# Tuning a nanobody against a DinB family protein

The surface this nanobody covers is mainly one face of a helix near the N-terminus of a DinB family protein from Terrabacteria group bacterium ANGP1. Small and branched hydrophobic side chains alternate there with glutamines, and a glycine-rich loop leads into the helix.

The target sequence is: MQLCRSTKRPSSGQGGGNVEDRALIQQQLAVSHQIVKQCLGDITEGEAGRVQAAILTPVVWQIGHLALTNTNFIQRAGATSGVTLPARYPELFKTGTGGPANYPPLSEVVKAFDDTHAALMRTVAETKLETPAEGPRGLWKNYSEMFSFANTHRWYHIGKINSLRALLGKPRLFG

The starting nanobody (VHH) is: EVQLVESGGGLVQAGGSLRLSCVASGINISRDFMAWYRQPPGNERDWVATIFGKITVYADSVKGRFTVSRDNAKNTLYLQMNSLEPEDTATYYCWDQAQGIWGQGTLVTVSS

Computed backbone of the complex, before any changes:
Amino acid sequence: MQLCRSTKRPSSGQGGGNVEDRALIQQQLAVSHQIVKQCLGDITEGEAGRVQAAILTPVVWQIGHLALTNTNFIQRAGATSGVTLPARYPELFKTGTGGPANYPPLSEVVKAFDDTHAALMRTVAETKLETPAEGPRGLWKNYSEMFSFANTHRWYHIGKINSLRALLGKPRLFG
Amino acid sequence: EVQLVESGGGLVQAGGSLRLSCVASGINISRDFMAWYRQPPGNERDWVATIFGKITVYADSVKGRFTVSRDNAKNTLYLQMNSLEPEDTATYYCWDQAQGIWGQGTLVTVSS
Repeated sequence: MQLCRSTKRPSSGQGGGNVEDRALIQQQLAVSHQIVKQCLGDITEGEAGRVQAAILTPVVWQIGHLALTNTNFIQRAGATSGVTLPARYPELFKTGTGGPANYPPLSEVVKAFDDTHAALMRTVAETKLETPAEGPRGLWKNYSEMFSFANTHRWYHIGKINSLRALLGKPRLFG
Repeated sequence: EVQLVESGGGLVQAGGSLRLSCVASGINISRDFMAWYRQPPGNERDWVATIFGKITVYADSVKGRFTVSRDNAKNTLYLQMNSLEPEDTATYYCWDQAQGIWGQGTLVTVSS
């Protein structure tokens, strides 16, 4: 049997698995953040709020929800974001919402997403990633896994945004 | 036999520029998720830049100064580093996510 280099990624050293996890999580979140921004580049304010089917939340909702959940992950890590979201955001963008509403402009909501993303990145940089944490339904067992799930959650919503783009007649960005 | 080899590091004065290369052999990197990381002396490895298809993404500390690119014909990843600062001093590594492999690194030292 060939002695494979399957373990050739340098370990981050003694007690240092956190080092590679941290840099990888930061890279993943930075990429998903940029992908969201690129998905929005040709979306007008009118298109952002468009409800395209009774059960489909609009583009602006997807972004506001990501902004809100950035702050939720920060709070779950025992940190504060230093970002004050507008008072309406929890009721507008929490899970289970997204019907017709007087949504803020996409430009405001994108700024909130950018600001809370930056705060989340700082939290990842400062957090002891091995700290035990129990996610809902066992989704994570420590902060490293929780922040990895934050990226998974973003890709779920990127998929929804890509579908909404198709319904708006926008070009395919990937896949 | 799969290998990533970085080169182009060296000593440079603050404000200067360097171009790093990462040549791949045994694999084709043309569509891979590729990244540059760096490890400052005595510190953990930090993410620098990523390229995926036509998408490039940068750490805030290097945005506007560094450019990642790929030459598919040469199977080579590049990092153009401009306006270098002493804080950029580190060993720079390229990384291929699909293969889970690192290069050996190339040292960049930025003097004041």

Residues are numbered sequentially along each chain, without an antibody numbering scheme. Every structure and outcome here is computed, and none has been tested by experiment.

At the start, the binder's CDR1 residue Phe33 rests on the target's Gln27 and Val31. In CDR2, Thr50 hydrogen-bonds to Gln27, Ile55 lies against Ile35 and Gln38, and Val57 covers Ala30, Val31 and Gln34. Trp95 in CDR3 meets Leu24, while the framework's Tyr37 and Trp47 also lean on the helix. All mutations are in the binder, and each mutant is built from and compared with the best design so far.

## Phe33Ser and Val57Met

Is the Phe33Ser, Val57Met mutant worth synthesizing for tighter binding? No, it is predicted to bind far worse, and no reliable complex emerges. Serine gives up the ring that covers the target's Gln27 and Val31, while methionine puts a long chain where compact valine fits against the helix. Either could be responsible.

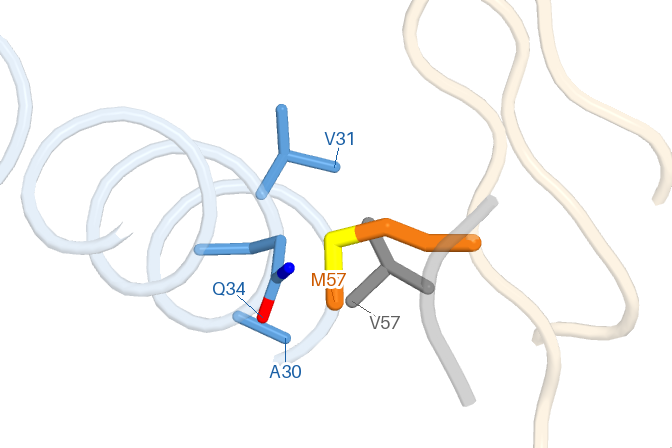
Val57Met beside the target's Ala30, Val31 and Gln34, with the old side chain gray, the new one orange and target residues blue. Dashes in these pictures mark polar contacts in a single prediction; only those that persist from model to model count as bonds in the text.

## Phe33Met and Ile101Val

Do Phe33Met and Ile101Val favor or disfavor complex formation? They favor it in the prediction, and this becomes the best design so far. Met33 keeps the contact with the target's Val31 but eases off Gln27. The binder's Ile55 gains Gln34, while Thr50 loses its hydrogen bond to Gln27. Position 101 in CDR3 has no lasting contact either way, so a flexible methionine may be letting CDR2 settle differently, though the two mutations are not separated.

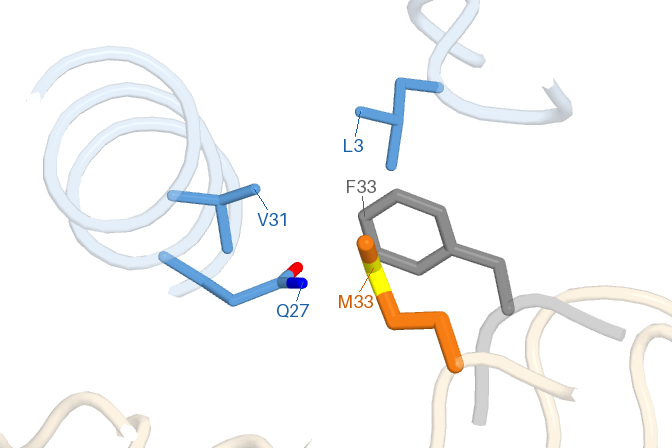
Phe33Met with the target's Leu3, Gln27 and Val31.

## Met33Trp, Thr50Trp and Ile55Asn

Could Met33Trp, Thr50Trp and Ile55Asn be a favorable change? No, the prediction is strongly unfavorable, with no dependable placement of the binder. Two tryptophans probably crowd the space over the target's Val31, which Met33 covers and Thr50 only brushes. Asparagine also removes the hydrophobic side chain lying along Gln34, Ile35 and Gln38.

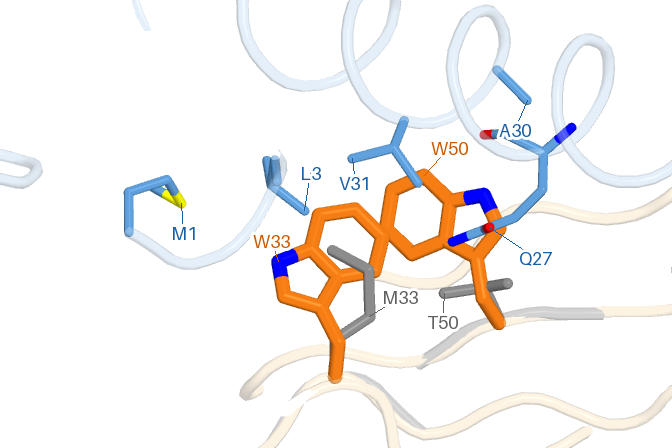
Met33Trp and Thr50Trp, laid onto the earlier pose, near the target's Gln27, Ala30 and Val31.

## Thr50Ile, Phe52Tyr, Val57Trp and Ala98Asp

What do Thr50Ile, Phe52Tyr, Val57Trp and Ala98Asp do to binding? They weaken predicted binding sharply, leaving the pose uncertain. Phe52 in CDR2 and Ala98 in CDR3 have no regular contacts to lose. Suspicion falls more on the extra bulk at 50 and 57, especially a tryptophan where valine sits snugly against the target's Ala30 and Gln34.

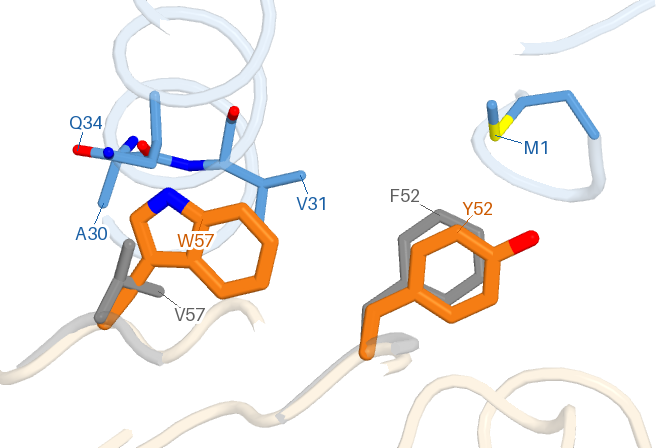
Val57Trp and Phe52Tyr, laid onto the earlier pose, with the target's Ala30, Val31 and Gln34.

## Ile55Leu, Thr56Leu, Gln99Asn and Gly100Asp

Are Ile55Leu, Thr56Leu, Gln99Asn and Gly100Asp a gain, a loss or a wash? A predicted gain, and all four carry forward. Leu55 covers the same target residues as isoleucine, Gln34, Ile35 and Gln38, while positions 56 and 99 stay clear. Asp100 in CDR3 now grazes the target's Arg5, Ser6 and Lys8, where a negative charge may be welcome, and the binder's Trp95 picks up packing against Leu24. No one mutation can claim the improvement.

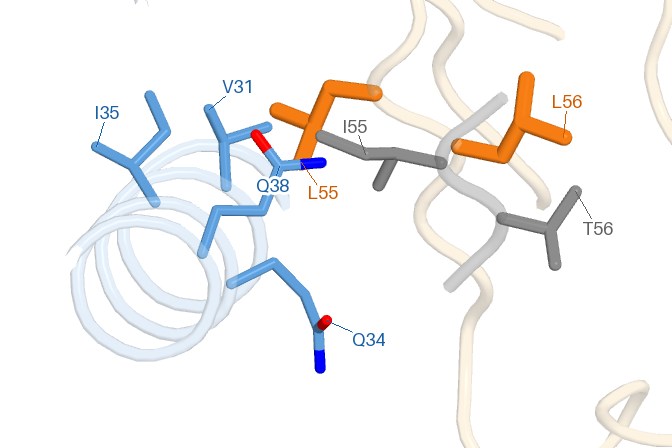
Ile55Leu and Thr56Leu near the target's Val31, Gln34, Ile35 and Gln38.

## Ala35Asp, Thr50Val, Asn99Lys and Asp100Ser

Is the effect of Ala35Asp, Thr50Val, Asn99Lys and Asp100Ser enhancing, neutral or detrimental? It is strongly detrimental to predicted affinity, and the binder adopts a different pose. Val50 still meets the target's Val31, and Asp35 in CDR1 skims Gln27 as alanine does. Ser100 loses the light touch on Arg5, Ser6 and Lys8. Putting a charge at the sheltered position 35 may be costly, as may making CDR3 more positive near that basic stretch.

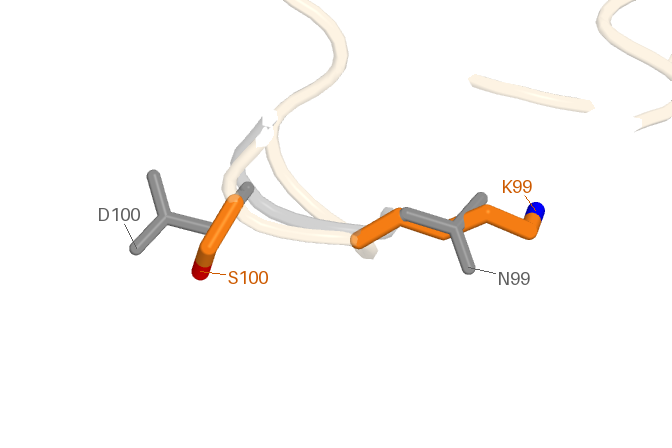
Asp100Ser and Asn99Lys, with the old binder laid onto the new pose and no target residue close enough to draw.

## Val57Thr, Ala98Gln, Asn99Pro and Asp100Tyr

Would Val57Thr, Ala98Gln, Asn99Pro and Asp100Tyr be worth making? No, binding is expected to be much worse, and the model finds no convincing complex. Threonine matches valine's shape but brings a hydroxyl to the largely nonpolar contact with the target's Ala30, Val31 and Gln34. The other three replace residues with faint contacts at most, although proline could reshape CDR3.

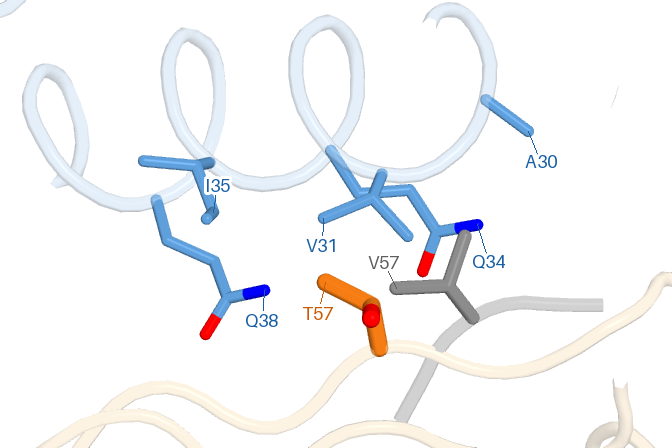
Val57Thr among the target's Ala30, Val31, Gln34, Ile35 and Gln38.

## Met33Phe, Ala98Tyr, Asp100Ser and Val101Ile

Is complex formation helped or hindered by Met33Phe, Ala98Tyr, Asp100Ser and Val101Ile? It is heavily hindered in the prediction, with no trustworthy pose. The mutant undoes the earlier successful pair at 33 and 101, adds a ring near the target's Gln2 and removes the charge beside Arg5 and Lys8. The old contacts are all slight, so they do little to explain so large a drop.

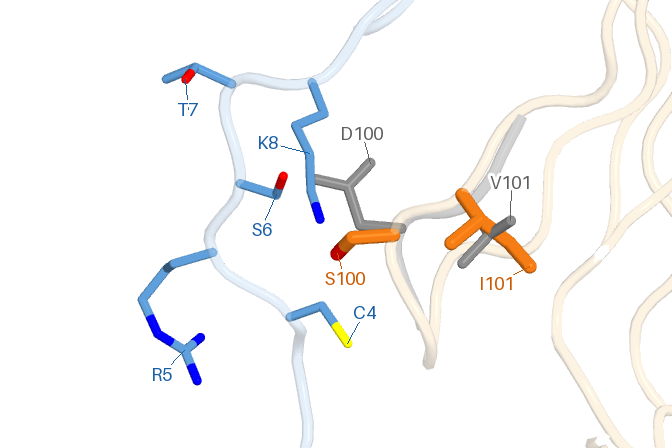
Asp100Ser and Val101Ile, laid onto the earlier pose, beside the target's stretch from Cys4 to Lys8.

## Lys54Arg, Val57Asn and Ala98Asp

Might Lys54Arg, Val57Asn and Ala98Asp be favorable? No, they are predicted to be very unfavorable, and the binder finds no secure seat. Lys54 in CDR2 has no stable contact, and Ala98 only skims the target's Gln2. The likeliest cause is Val57Asn, which puts a polar amide against Ala30 and Val31, where it would have few hydrogen-bonding partners.

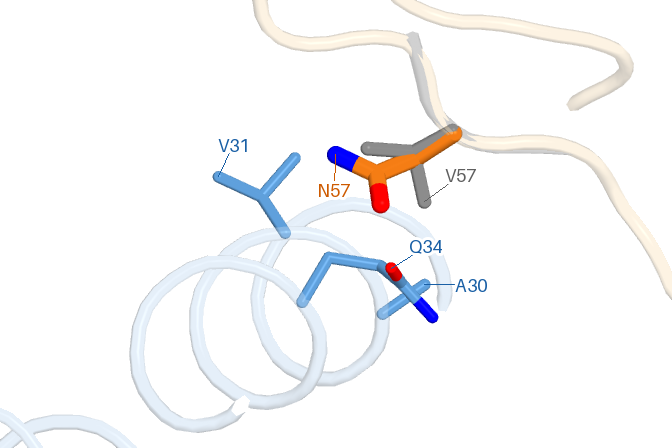
Val57Asn, laid onto the earlier pose, facing the target's Ala30, Val31 and Gln34.

## Asn28Asp, Arg31Lys and Leu55Thr

How do Asn28Asp, Arg31Lys and Leu55Thr affect binding? They strengthen it in the model, giving a new best design so far. Thr55 gives up leucine's contact with the target's Ile35 but stays against Gln34 and forms a hydrogen bond to Gln38. The binder's Thr50 gains packing on Gln27, while its Glu44 loses a salt bridge to Arg22. Neither CDR1 position, 28 or 31, engages the target, so the new hydrogen bond is a plausible, though untested, source of the gain.

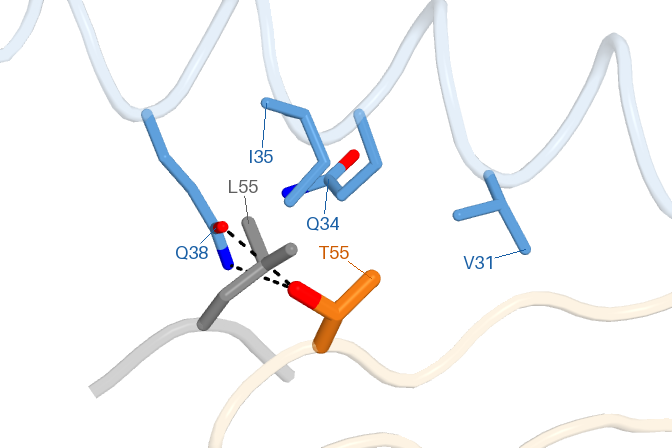
Leu55Thr with the target's Val31, Gln34, Ile35 and Gln38.

## Asp32Ser and Phe52Trp

Do Asp32Ser and Phe52Trp add up to a gain, a loss or a wash? A wash: predicted binding is about the same, and the pair is not kept. Position 32 in CDR1 stays off the target. Trp52 reaches the target's Val31, Trp155 and Phe174, none of which phenylalanine holds steadily. The contacts do not explain why this added hydrophobic packing brings no net benefit.

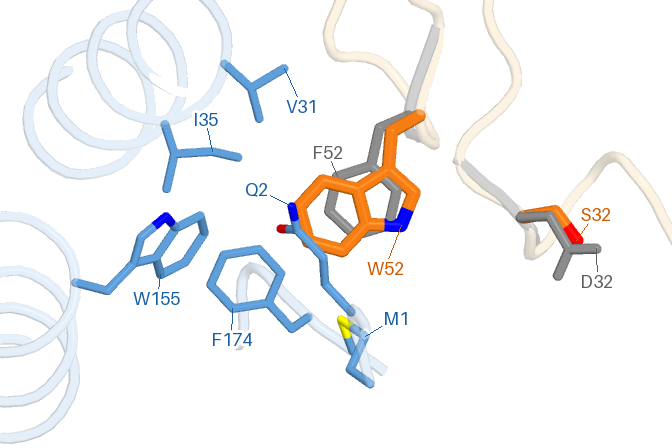
Phe52Trp and Asp32Ser, with the old binder laid onto the new pose, and target residues including Val31, Trp155 and Phe174.

## Lys31Ala, Met33Phe, Thr55Leu and Asp100Phe

How would you classify Lys31Ala, Met33Phe, Thr55Leu and Asp100Phe? As highly detrimental to modelled affinity, with no well-defined complex. Leu55 cannot make threonine's hydrogen bond to the target's Gln38, but leucine serves in an earlier best design, so that is unlikely to be the whole story. A rigid ring over Gln27 and Val31 may contribute. Positions 31 and 100 have no firm contacts beforehand.

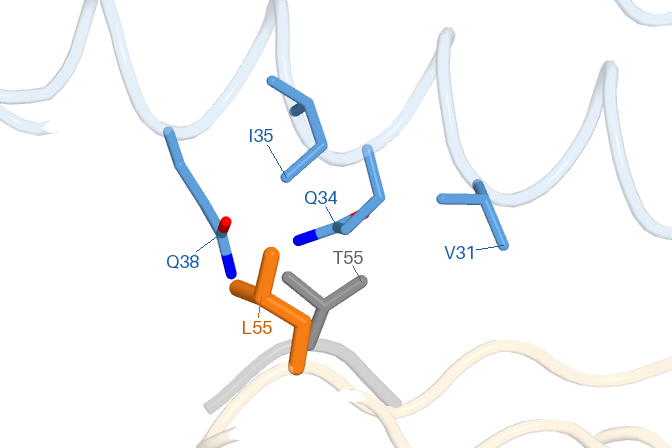
Thr55Leu, laid onto the earlier pose, near the target's Val31, Gln34, Ile35 and Gln38.

## Asp28Asn, Met33Phe, Thr55Ile and Asp100Gly

Is the Asp28Asn, Met33Phe, Thr55Ile, Asp100Gly mutant worth synthesizing? No, it probably binds far worse. All four restore starting residues, and the pose shifts. Phe33 again presses on the target's Gln27 and Val31, and Ile55 trades the Gln38 hydrogen bond for contact with Ile35. The binder's Trp47 gains a hydrogen bond to Gln27, but Trp95 leaves Leu24, which may outweigh it. Positions 28 and 100 remain out of contact.

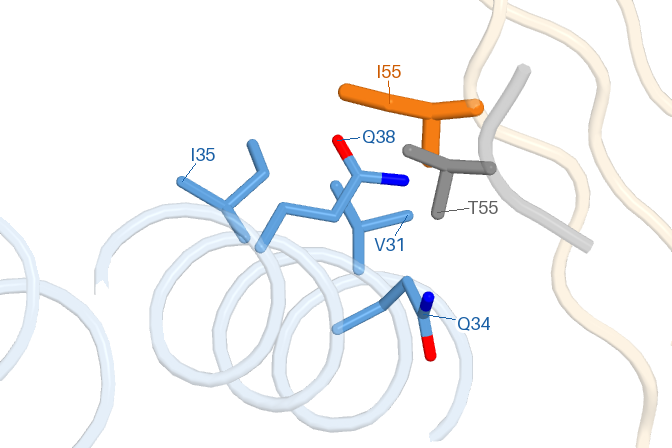
Thr55Ile beside the target's Val31, Gln34, Ile35 and Gln38.

## Thr50Ala, Thr55Ser and Asp100Asn

Do Thr50Ala, Thr55Ser and Asp100Asn favor the complex? They strongly disfavor it in the prediction. Ser55 keeps both the contact with the target's Gln34 and the hydrogen bond to Gln38, and Asn100 just grazes Ser12. Ala50 holds Gln27 but no longer reaches Val31, which the binder's Met33 now packs against. Trimming both threonines may loosen the fit, but these modest contact changes do not fully account for the loss.

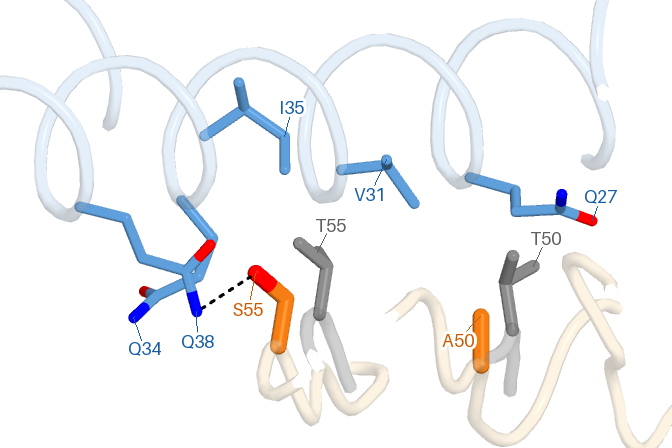
Thr55Ser and Thr50Ala with the target's Gln27, Val31, Gln34 and Gln38.

## Met33Asn and Asp100Gln

Could you say whether Met33Asn and Asp100Gln are favorable? They are predicted to be strongly unfavorable. Asn33 loses methionine's light contact with the target's Gln27 and Val31, position 100 stays free, and the pose shifts. The binder's Tyr37 and Gln97 lose their hydrogen bonds to Gln27, and Trp95 comes off Leu24. A salt bridge from Glu44 to Arg22 and new packing of Phe52 on Val31 and Ile35 apparently cannot compensate. Met33 may do more to position the binder than its faint contacts suggest.

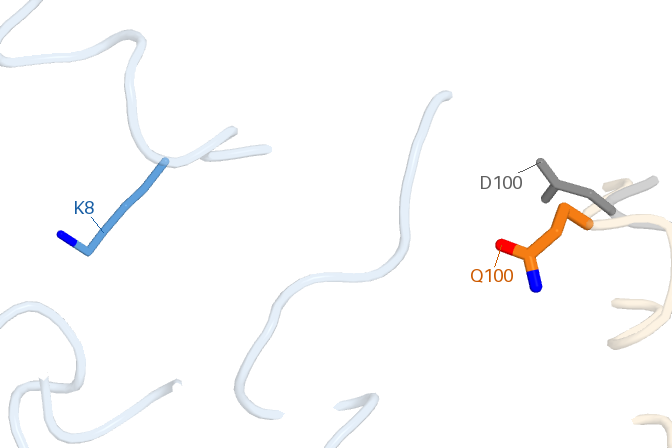
Asp100Gln near the target's Lys8.

## Thr50Val, Thr55Ser, Leu56Lys and Val57Ser

What do Thr50Val, Thr55Ser, Leu56Lys and Val57Ser do to binding? They greatly weaken computed binding, and no credible pose remains. Together they rework the CDR2 surface that runs from the target's Gln27 to Gln38. Ser57 probably leaves Ala30 and Val31 poorly covered, Val50 removes a hydroxyl near Gln27, and Lys56 adds a charge where leucine brushes Gln34.

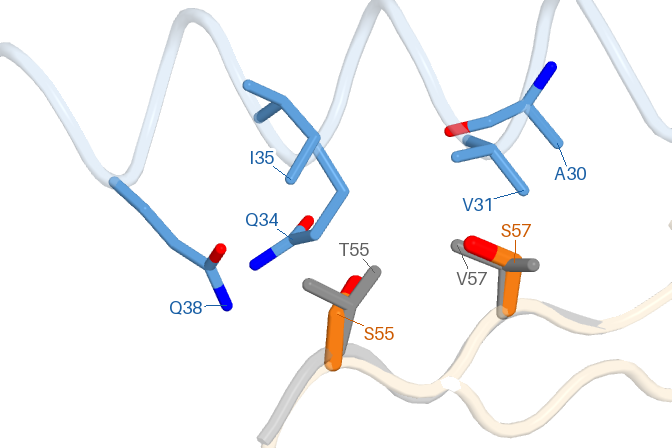
Val57Ser and Thr55Ser, laid onto the earlier pose, along the target's Ala30, Val31, Gln34 and Gln38.

## Thr55Ser, Trp95Leu and Asp100Pro

Are Thr55Ser, Trp95Leu and Asp100Pro a gain, a loss or a wash? A large predicted loss, without a reliable complex. Serine has already shown that it can reach the target's Gln38, albeit in a poor mutant. Leu95 probably cannot span Val19 and Leu24 as the broad tryptophan ring does, and proline may distort CDR3 even though Asp100 has no steady partner.

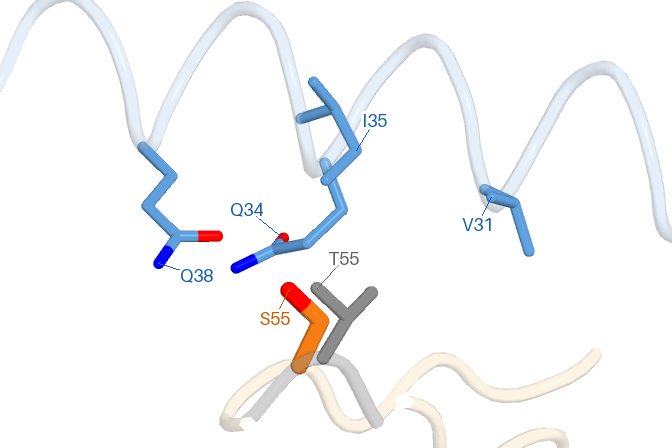
Thr55Ser next to the target's Val31, Gln34, Ile35 and Gln38.

## What this target wants from a binder

The best design overall carries Asn28Asp, Arg31Lys, Phe33Met, Ile55Thr, Thr56Leu, Gln99Asn, Gly100Asp and Ile101Val. It is predicted to bind far better than the start, with a confidently modelled interface.

Its sequence is: EVQLVESGGGLVQAGGSLRLSCVASGIDISKDMMAWYRQPPGNERDWVATIFGKTLVYADSVKGRFTVSRDNAKNTLYLQMNSLEPEDTATYYCWDQANDVWGQGTLVTVSS

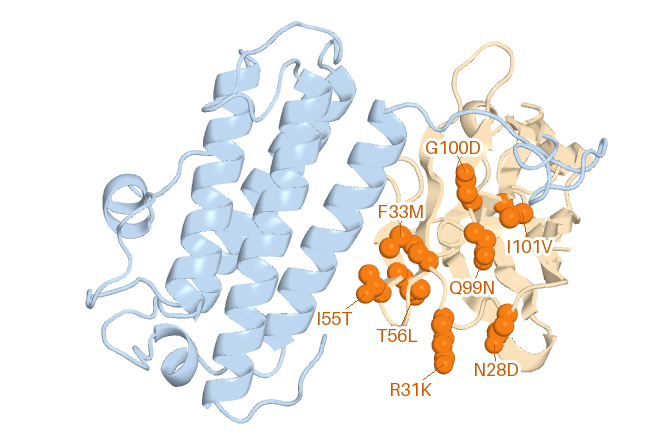
The whole final complex, with the target pale blue, the binder pale orange and side chains that differ from the start as orange spheres.

The predictions favor compact CDR2 side chains along the helix: Val57 over the target's Ala30, Val31 and Gln34, Thr50 against Gln27 and Val31, and Thr55 hydrogen-bonded to Gln38. At position 33 they favor a flexible, nonpolar methionine.

Aromatic residues cover the start of the helix and the loop before it. The binder's Trp95 lies on Val19 and Leu24, Trp47 on Ala23, Gln26, Gln27 and Ala30, Trp102 on Val19 and Tyr93 on Gly15. The binder's Tyr37 and Gln97 both hydrogen-bond to Gln27, and its Arg45 to the backbone of Gly15. One possible weakness remains, with the binder's Glu44 close to the like-charged Glu20.

The predictions argue against replacing Val57 or Thr50, shrinking Trp95, or putting a polar or aromatic residue in place of Met33. Every mutant that replaces Asp100 also fares badly, although it has no steady contact in the final design. Because mutations always come in groups, these preferences are inferred from patterns, and none is established for a single residue.